Substitutions at the interface between a nanobody and a YwqK family antitoxin

The surface that this nanobody covers on its target, a YwqK family antitoxin from Corallococcus, is built mainly from β-strands, with loops and a short helical stretch alongside. Hydrophobic and small polar side chains lie among charged ones, most of them acidic. All structures and outcomes described here are computed, and none comes from a binding measurement.

Target sequence: MQRVQFDDLMVGDDQLMFWGDRPFSGVAFELFPNGRLAIETGYAEGLMEGGSRTWSELGVVVEEVQHWGGVRHGPSRSWDEEGRLRVEAVYEYGILVAEQRWSESGEKEGGWRMGPDDKLFRMLELNRARFGGRAPPV

Starting nanobody: QVQLVESGGGLVQAGGSLRLSCVVSGSLFYILTSGWYRQAPGKQRELVAAINKKGTTNYVDSVKGRFTISKDNAKKTVYLQMNSLKPEDTADYFCNLYLRGNPDRDVWGQGTQVTVSS

Structure prediction before any mutation:
Amino acid sequence: MQRVQFDDLMVGDDQLMFWGDRPFSGVAFELFPNGRLAIETGYAEGLMEGGSRTWSELGVVVEEVQHWGGVRHGPSRSWDEEGRLRVEAVYEYGILVAEQRWSESGEKEGGWRMGPDDKLFRMLELNRARFGGRAPPV
Amino acid sequence: QVQLVESGGGLVQAGGSLRLSCVVSGSLFYILTSGWYRQAPGKQRELVAAINKKGTTNYVDSVKGRFTISKDNAKKTVYLQMNSLKPEDTADYFCNLYLRGNPDRDVWGQGTQVTVSS
Repeated sequence: MQRVQFDDLMVGDDQLMFWGDRPFSGVAFELFPNGRLAIETGYAEGLMEGGSRTWSELGVVVEEVQHWGGVRHGPSRSWDEEGRLRVEAVYEYGILVAEQRWSESGEKEGGWRMGPDDKLFRMLELNRARFGGRAPPV
Repeated sequence: QVQLVESGGGLVQAGGSLRLSCVVSGSLFYILTSGWYRQAPGKQRELVAAINKKGTTNYVDSVKGRFTISKDNAKKTVYLQMNSLKPEDTADYFCNLYLRGNPDRDVWGQGTQVTVSS
């Protein structure tokens, strides 16, 4: 698996990322000035695919996201720097379909789930029909 | 999570100066490229100036020699010093942070209005 810094990639047409003359497949990363890992993002054929993680300067994971086809697809989570879960969400084809937030004390602060009356529901159905045989299950 | 707050806009006479500030929350400030964009009524948003993590700057030709982008790492703040202002500089100015190839890190402020009177 190729592992490169973001600055070593070239941006091509349609926002595809290239390593040399080929669309990039592998992991791109970046470091904080203190040398600790700041972000890692997976790519397949020039598009974000698989996991992406973000850390604090202290080395605590503060965000995890899944991608397919260059957009968010699958579960995502964020934490504060003390390791407390603050947001848990699900995306499909770049569309937020569910979200749960927690307070600093660990109490739920409401939740939300996509329903038939939501503005993006029709677009979600179209994407499921178009890509459901190819995209990872959510 | 990264958040941006712009300030420093206002009304100024042609030939005057303003300094825009963009305060950034979070440590990704140090690794993201910072930019100032502007949008006048009825026009497309355009890049004004950008500064990357290494401090390398880039400017649109119409502001070269008049505007300076800089940042203060201790305050996690990006500045746009605007000198010799012209009525053509009138626009909403937006702070942006981004990471090349990762649109999840493309973050915009709500903007600050600059009006230059003749």

Residues are numbered sequentially along each chain, without an antibody numbering scheme. The binder meets the target through S27, L28, Y30 and I31 in CDR1, K53 in CDR2, and L99 through R105 in CDR3. Each variant is made from, and compared with, the parent sequence, meaning the best design so far.

The first variant is K53→L/D104→N. In the parent, K53 forms salt bridges with target D7 and E30, while D104 hydrogen-bonds to target H67 and pairs with target R72. The variant is predicted to bind far worse, and no reliable model of the complex emerges. Lost charge pairing is a likely cause, though the substitutions cannot be judged separately.

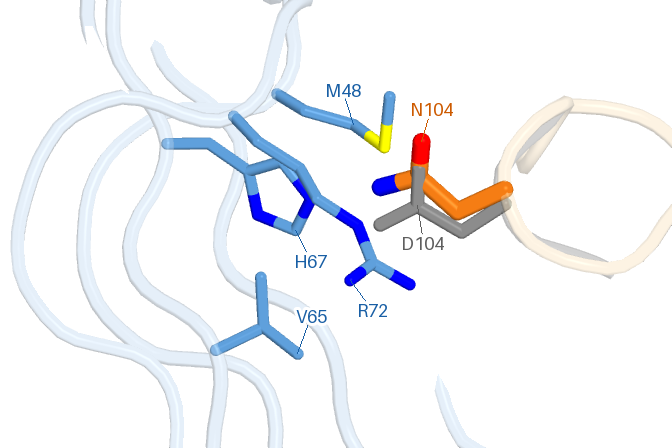
D104→N is shown near target V65, H67 and R72, with the old side chain gray, the new one orange and target residues blue. Each close-up shows one of several predicted models, with close polar atoms joined by dashes; the text goes by what most predictions agree on, which may be fewer bonds.

K53→N changes only the lysine that pairs with target D7 and E30. Predicted binding is worse. The binder sits differently, with the asparagine hydrogen-bonded to D7 and out of contact with E30. A neutral amide probably cannot replace a long, positive side chain between these carboxylates.

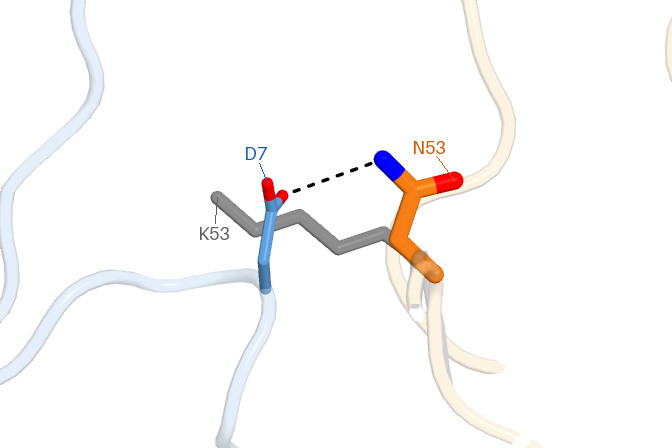
K53→N is shown beside target D7, with the parent laid onto the new pose.

In I31→H/N102→D, the outgoing isoleucine rests against target E30, F32 and A38, and the asparagine hydrogen-bonds to target T41. This pair is predicted to bind much worse. The binder cannot be placed with confidence, so its new contacts are unknown. A polar ring at a packing position, a partly buried negative charge, or both could be responsible.

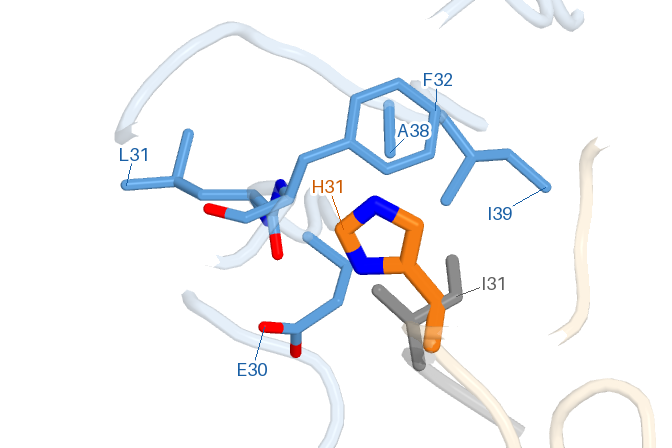
I31→H is shown near target E30, F32 and A38, with the variant laid onto the parent's pose.

D104→G removes the side chain that engages target H67 and R72. The prediction is for far worse binding, with no dependable arrangement of the two proteins. Glycine offers neither the carboxylate's hydrogen bond nor its charge, and it may also loosen CDR3.

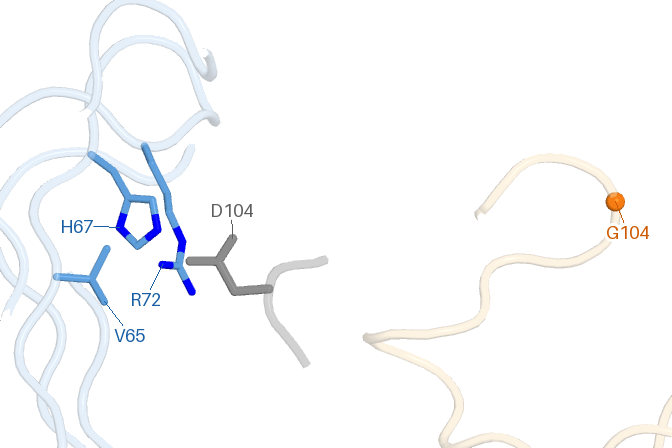
D104→G is shown near target V65, H67 and R72, with the variant laid onto the parent's pose.

R105→Y replaces an arginine that lies against target I39, hydrogen-bonds to T54 and forms a salt bridge with E63. The variant is predicted to bind better and becomes the parent sequence. Tyrosine keeps the I39 contact and hydrogen-bonds to E63. Its rigid ring may cover the hydrophobic isoleucine more effectively, while its hydroxyl still gives the glutamate a partner.

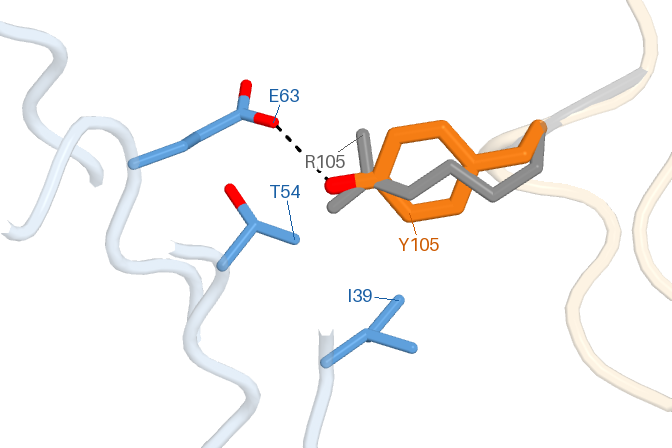
R105→Y is shown with target I39, T54 and E63.

N102→Q lengthens a side chain that, in this parent, touches target F6 and M48 and hydrogen-bonds to T41. Predicted binding is better, and the substitution is carried forward. Glutamine retains those contacts, adds packing against target I39 and T41, and hydrogen-bonds to target S52. The extra methylene seems to let the amide reach farther across the strands. Elsewhere, binder S27 gains contacts with target S56 and E81.

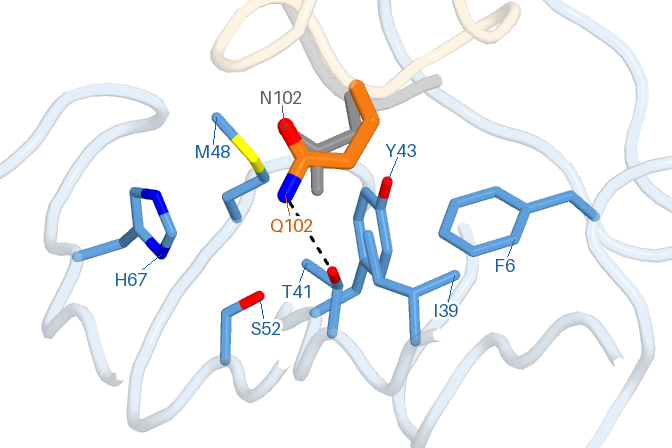
N102→Q is shown among target F6, I39, T41, M48 and S52.

Y30→R/D106→N alters a tyrosine lying against target F32, P33 and E57, and an aspartate with no consistent target contact. This variant is predicted to bind better, so both substitutions enter the parent sequence. R30 keeps the P33 contact and forms a salt bridge with E57, while N106 still has no steady partner. Nearby contacts shift: binder L28 gains target F32 and I39, and binder S27 trades its hydrogen bond to target E81 for one to the backbone of target W55. Both substitutions make the binder more positive, which may suit this acidic target, but neither can be credited alone.

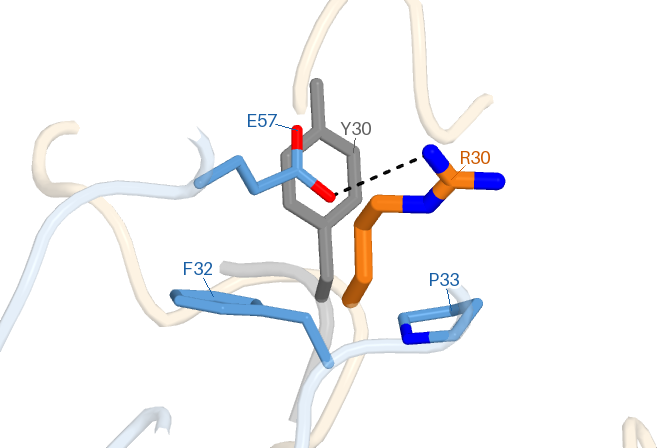
Y30→R is shown with target F32, P33 and E57.

P103→A replaces the proline that sits against target M48. The alanine variant is predicted to bind worse. The binder adopts a different position, in which A103 only grazes target R72. Proline probably contributes both a nonpolar contact and a backbone restraint that shapes CDR3.

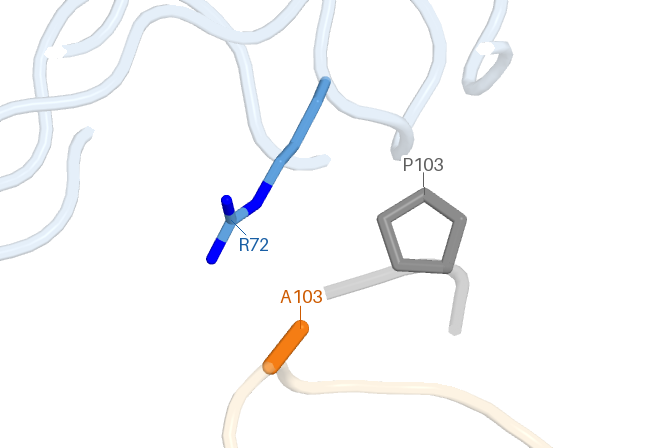
P103→A is shown near target R72, with the parent laid onto the new pose.

R30→E/K53→T changes the arginine paired with target E57 and the lysine paired with target D7 and E30. Binding is predicted to be far worse. The new glutamate still touches target P33 but brings a negative charge close to E57, and the threonine makes only glancing contact with D7. Repulsion and lost salt bridges plausibly act together.

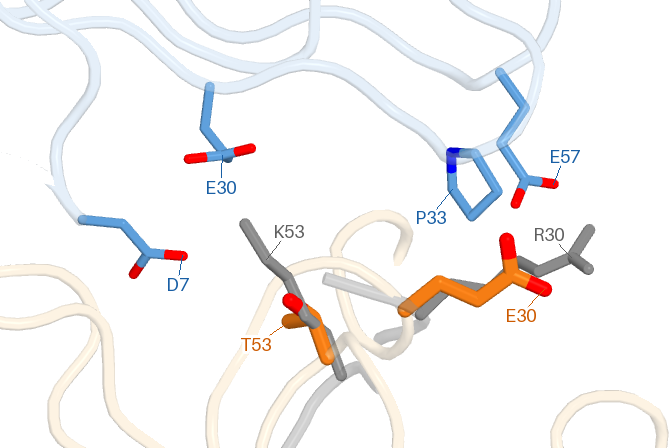
R30→E/K53→T is shown with target D7, E30, P33 and E57.

D104→N, now made alone, converts the carboxylate that engages target H67 and R72 into an amide. It is predicted to bind worse than the parent. Asparagine preserves the hydrogen bond to H67 but loses the salt bridge and packing with R72. Because the two side chains have nearly the same shape, the comparison suggests that the negative charge itself matters.

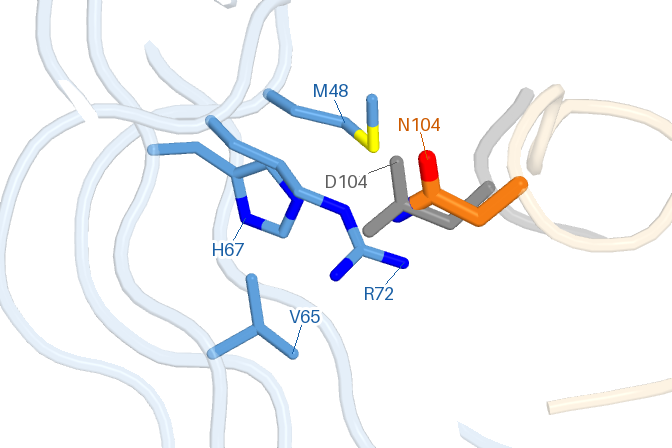
D104→N is shown with target M48, V65, H67 and R72.

S27→N/L28→I affects the serine bonded to the backbone of target W55 and the leucine nestled among target F32, A38, I39 and T54. Much worse binding is predicted. The binder moves, and neither new residue holds a steady contact. Isoleucine branches closer to the backbone than leucine and may fit this patch poorly, although the asparagine could also contribute.

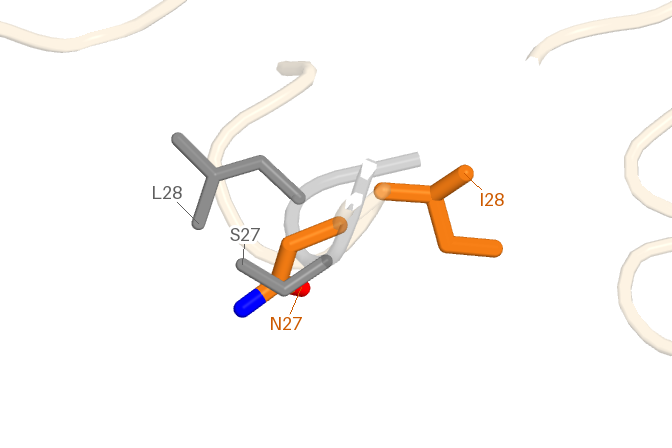
S27→N/L28→I is shown with the parent laid onto the new pose and no target residue close enough to draw.

Y105→R restores the original arginine in place of a tyrosine that now touches target I39 and hydrogen-bonds to T54 and E63. The reversion is predicted to bind far worse. The binder is repositioned, and arginine recovers none of its earlier contacts. This agrees with the forward substitution in favoring tyrosine, and suggests that positive charge helps only in particular places.

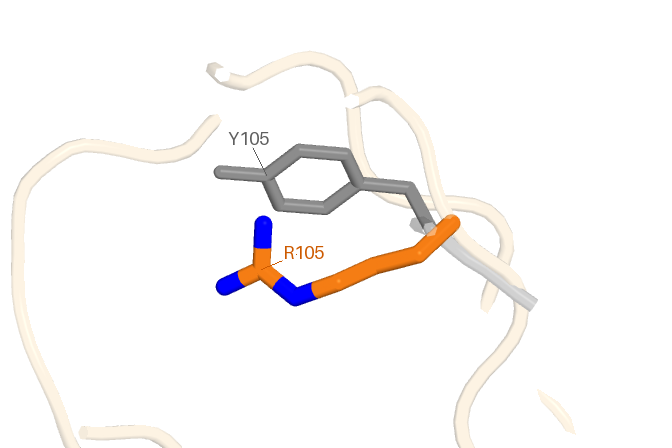
Y105→R is shown with the parent laid onto the new pose and no target residue within drawing range.

Q102→W/P103→V replaces the glutamine hydrogen-bonded to target T41 and S52, along with the proline against target M48. The pair is predicted to bind far worse and yields no trustworthy model of the complex. Tryptophan may be too bulky for the glutamine's site, and losing proline was already unfavorable in the alanine variant.

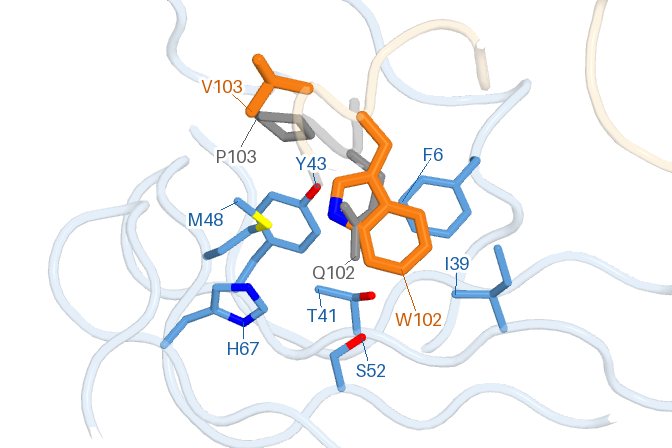
Q102→W/P103→V is shown among target F6, I39, T41, M48 and S52.

In G101→Y/Q102→N, the parent's glycine makes a backbone hydrogen bond to target Y43, and its glutamine spans target F6, I39, T41, M48 and S52. Predicted binding is much worse. Y101 keeps the backbone bond and adds contacts with target F6 and M17, but N102 retains only the hydrogen bond to T41. Binder R100 and D104 also lose contacts. The shorter amide, perhaps with some distortion of the loop, appears to outweigh whatever the ring adds.

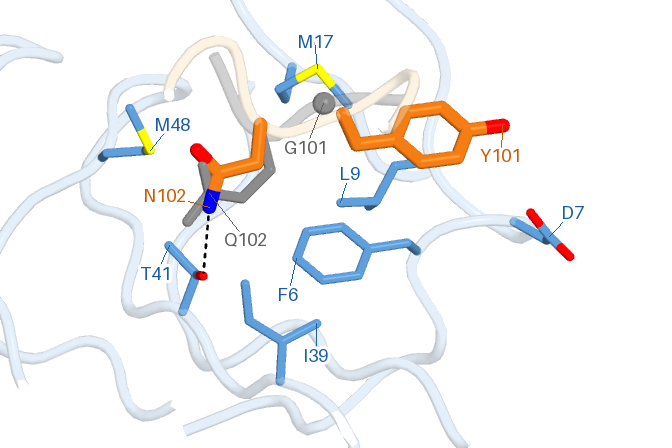
G101→Y/Q102→N is shown with target F6, M17, I39, T41 and M48.

L99→M/G101→L changes the leucine resting on target F6 and I39 and the glycine bonded to target Y43. This variant is predicted to bind far worse. In the altered complex, M99 has no lasting contact and L101 merely brushes target I39 and R72. The loop may need glycine's small size or backbone freedom, but neither variant at position 101 isolates that effect.

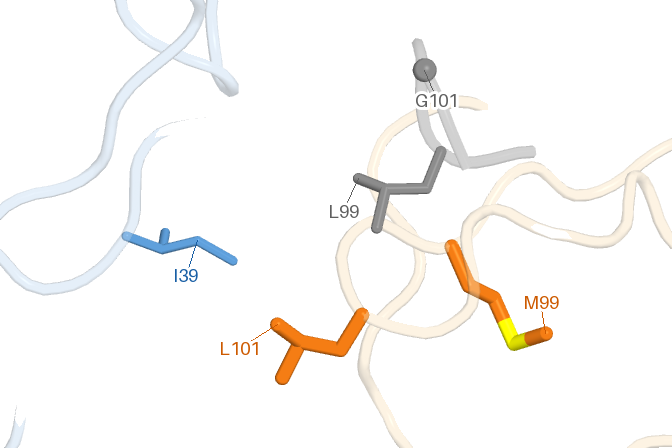
L99→M/G101→L is shown near target I39, with the parent laid onto the new pose.

S27→K exchanges the serine bonded to the backbone of target W55 for a long, positive side chain. Far worse binding is predicted. The binder shifts, and lysine finds no steady partner despite the acidic residues in this part of the target. The contacts do not explain why the penalty is so large.

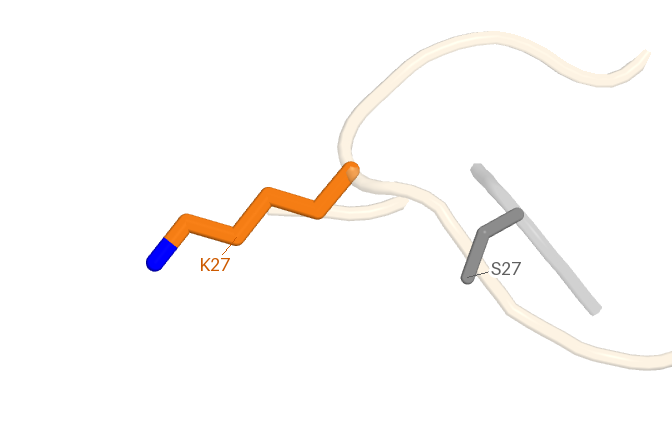
S27→K is shown with the parent laid onto the new pose and no target residue near enough to draw.

L28→Y puts an aromatic ring in place of the leucine among target F32, A38, I39 and T54. The variant is predicted to bind much worse. The binder settles differently, leaving Y28 without consistent contact. This largely nonpolar site probably suits leucine's shape and cannot accommodate a longer, rigid side chain with a polar tip.

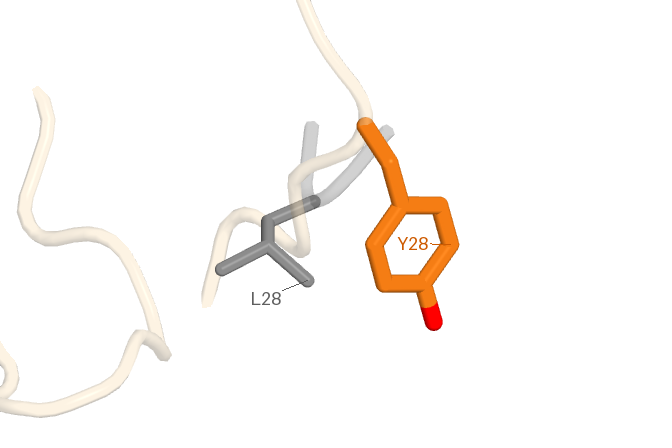
L28→Y is shown with the parent laid onto the new pose and no target residue within drawing range.

S27→Y/S34→L replaces the serine bonded to the backbone of target W55 and another serine with no steady target contact. The pair is predicted to bind better and becomes the parent sequence. Y27 gives up the backbone bond and lies against target S56, V62 and E81, while L34 has no regular contact. Binder R100 gains packing with target F6 but loses its bond to the D7 backbone, and binder Y105 loses its bond to target T54. The broad face of Y27 is a plausible source of the gain, though an indirect effect of L34 cannot be excluded.

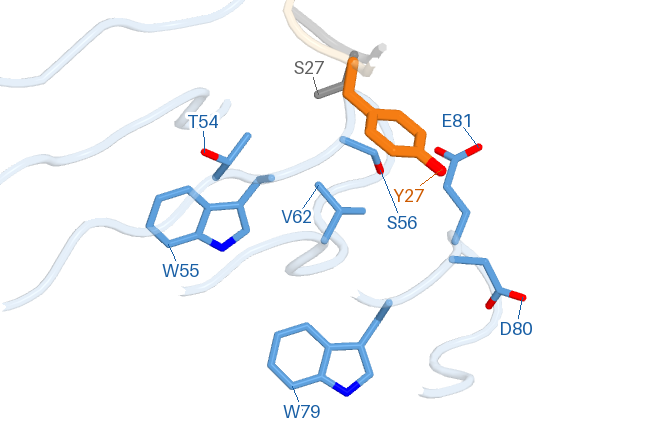
S27→Y is shown with target W55, S56, V62 and E81.

This variant is the best design overall. It carries S27→Y/Y30→R/S34→L/N102→Q/R105→Y/D106→N, has a confidently modelled interface, and is predicted to bind far better than the starting nanobody.

Final sequence: QVQLVESGGGLVQAGGSLRLSCVVSGYLFRILTLGWYRQAPGKQRELVAAINKKGTTNYVDSVKGRFTISKDNAKKTVYLQMNSLKPEDTADYFCNLYLRGQPDYNVWGQGTQVTVSS

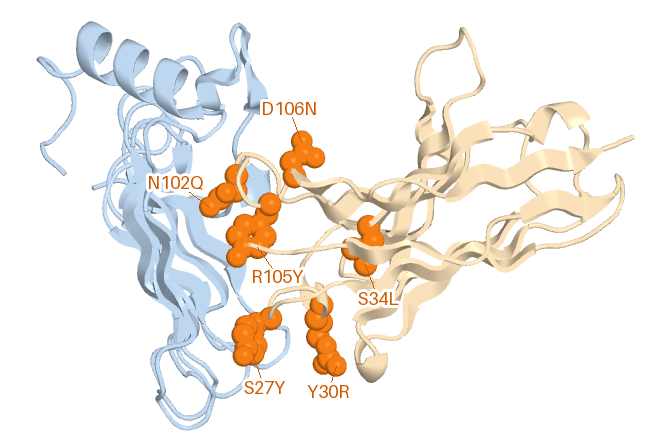
The final complex is shown with the target pale blue, the binder pale orange and the side chains that differ from the start as orange spheres.

The predictions favor a binder that covers the target's hydrophobic residues with closely fitting side chains. Leucine at binder position 28 suits the patch around target F32, A38 and I39, with binder I31 also touching F32 and binder L99 covering target F6 and I39. In CDR3, the favored arrangement has glycine at 101 bonded to target Y43, glutamine at 102 reaching target F6, T41 and M48, proline at 103 against M48, and tyrosine at 105 spanning target I39 and E63. Tyrosine at 27, tested only together with leucine at 34, extends the covered surface toward target V62.

Around this packing, the predictions favor charges matched to local partners: lysine at 53 for target D7 and E30, aspartate at 104 for target H67 and R72, and, on the evidence of paired substitutions, arginine at 30 for target E57. They disfavor neutralizing position 53 or 104, placing lysine at 27 or arginine at 105, enlarging L28 to tyrosine, and replacing P103. Bulky residues at 101, tryptophan at 102, and acidic residues at 30 or 102 also appear best avoided, although each is seen only alongside another substitution.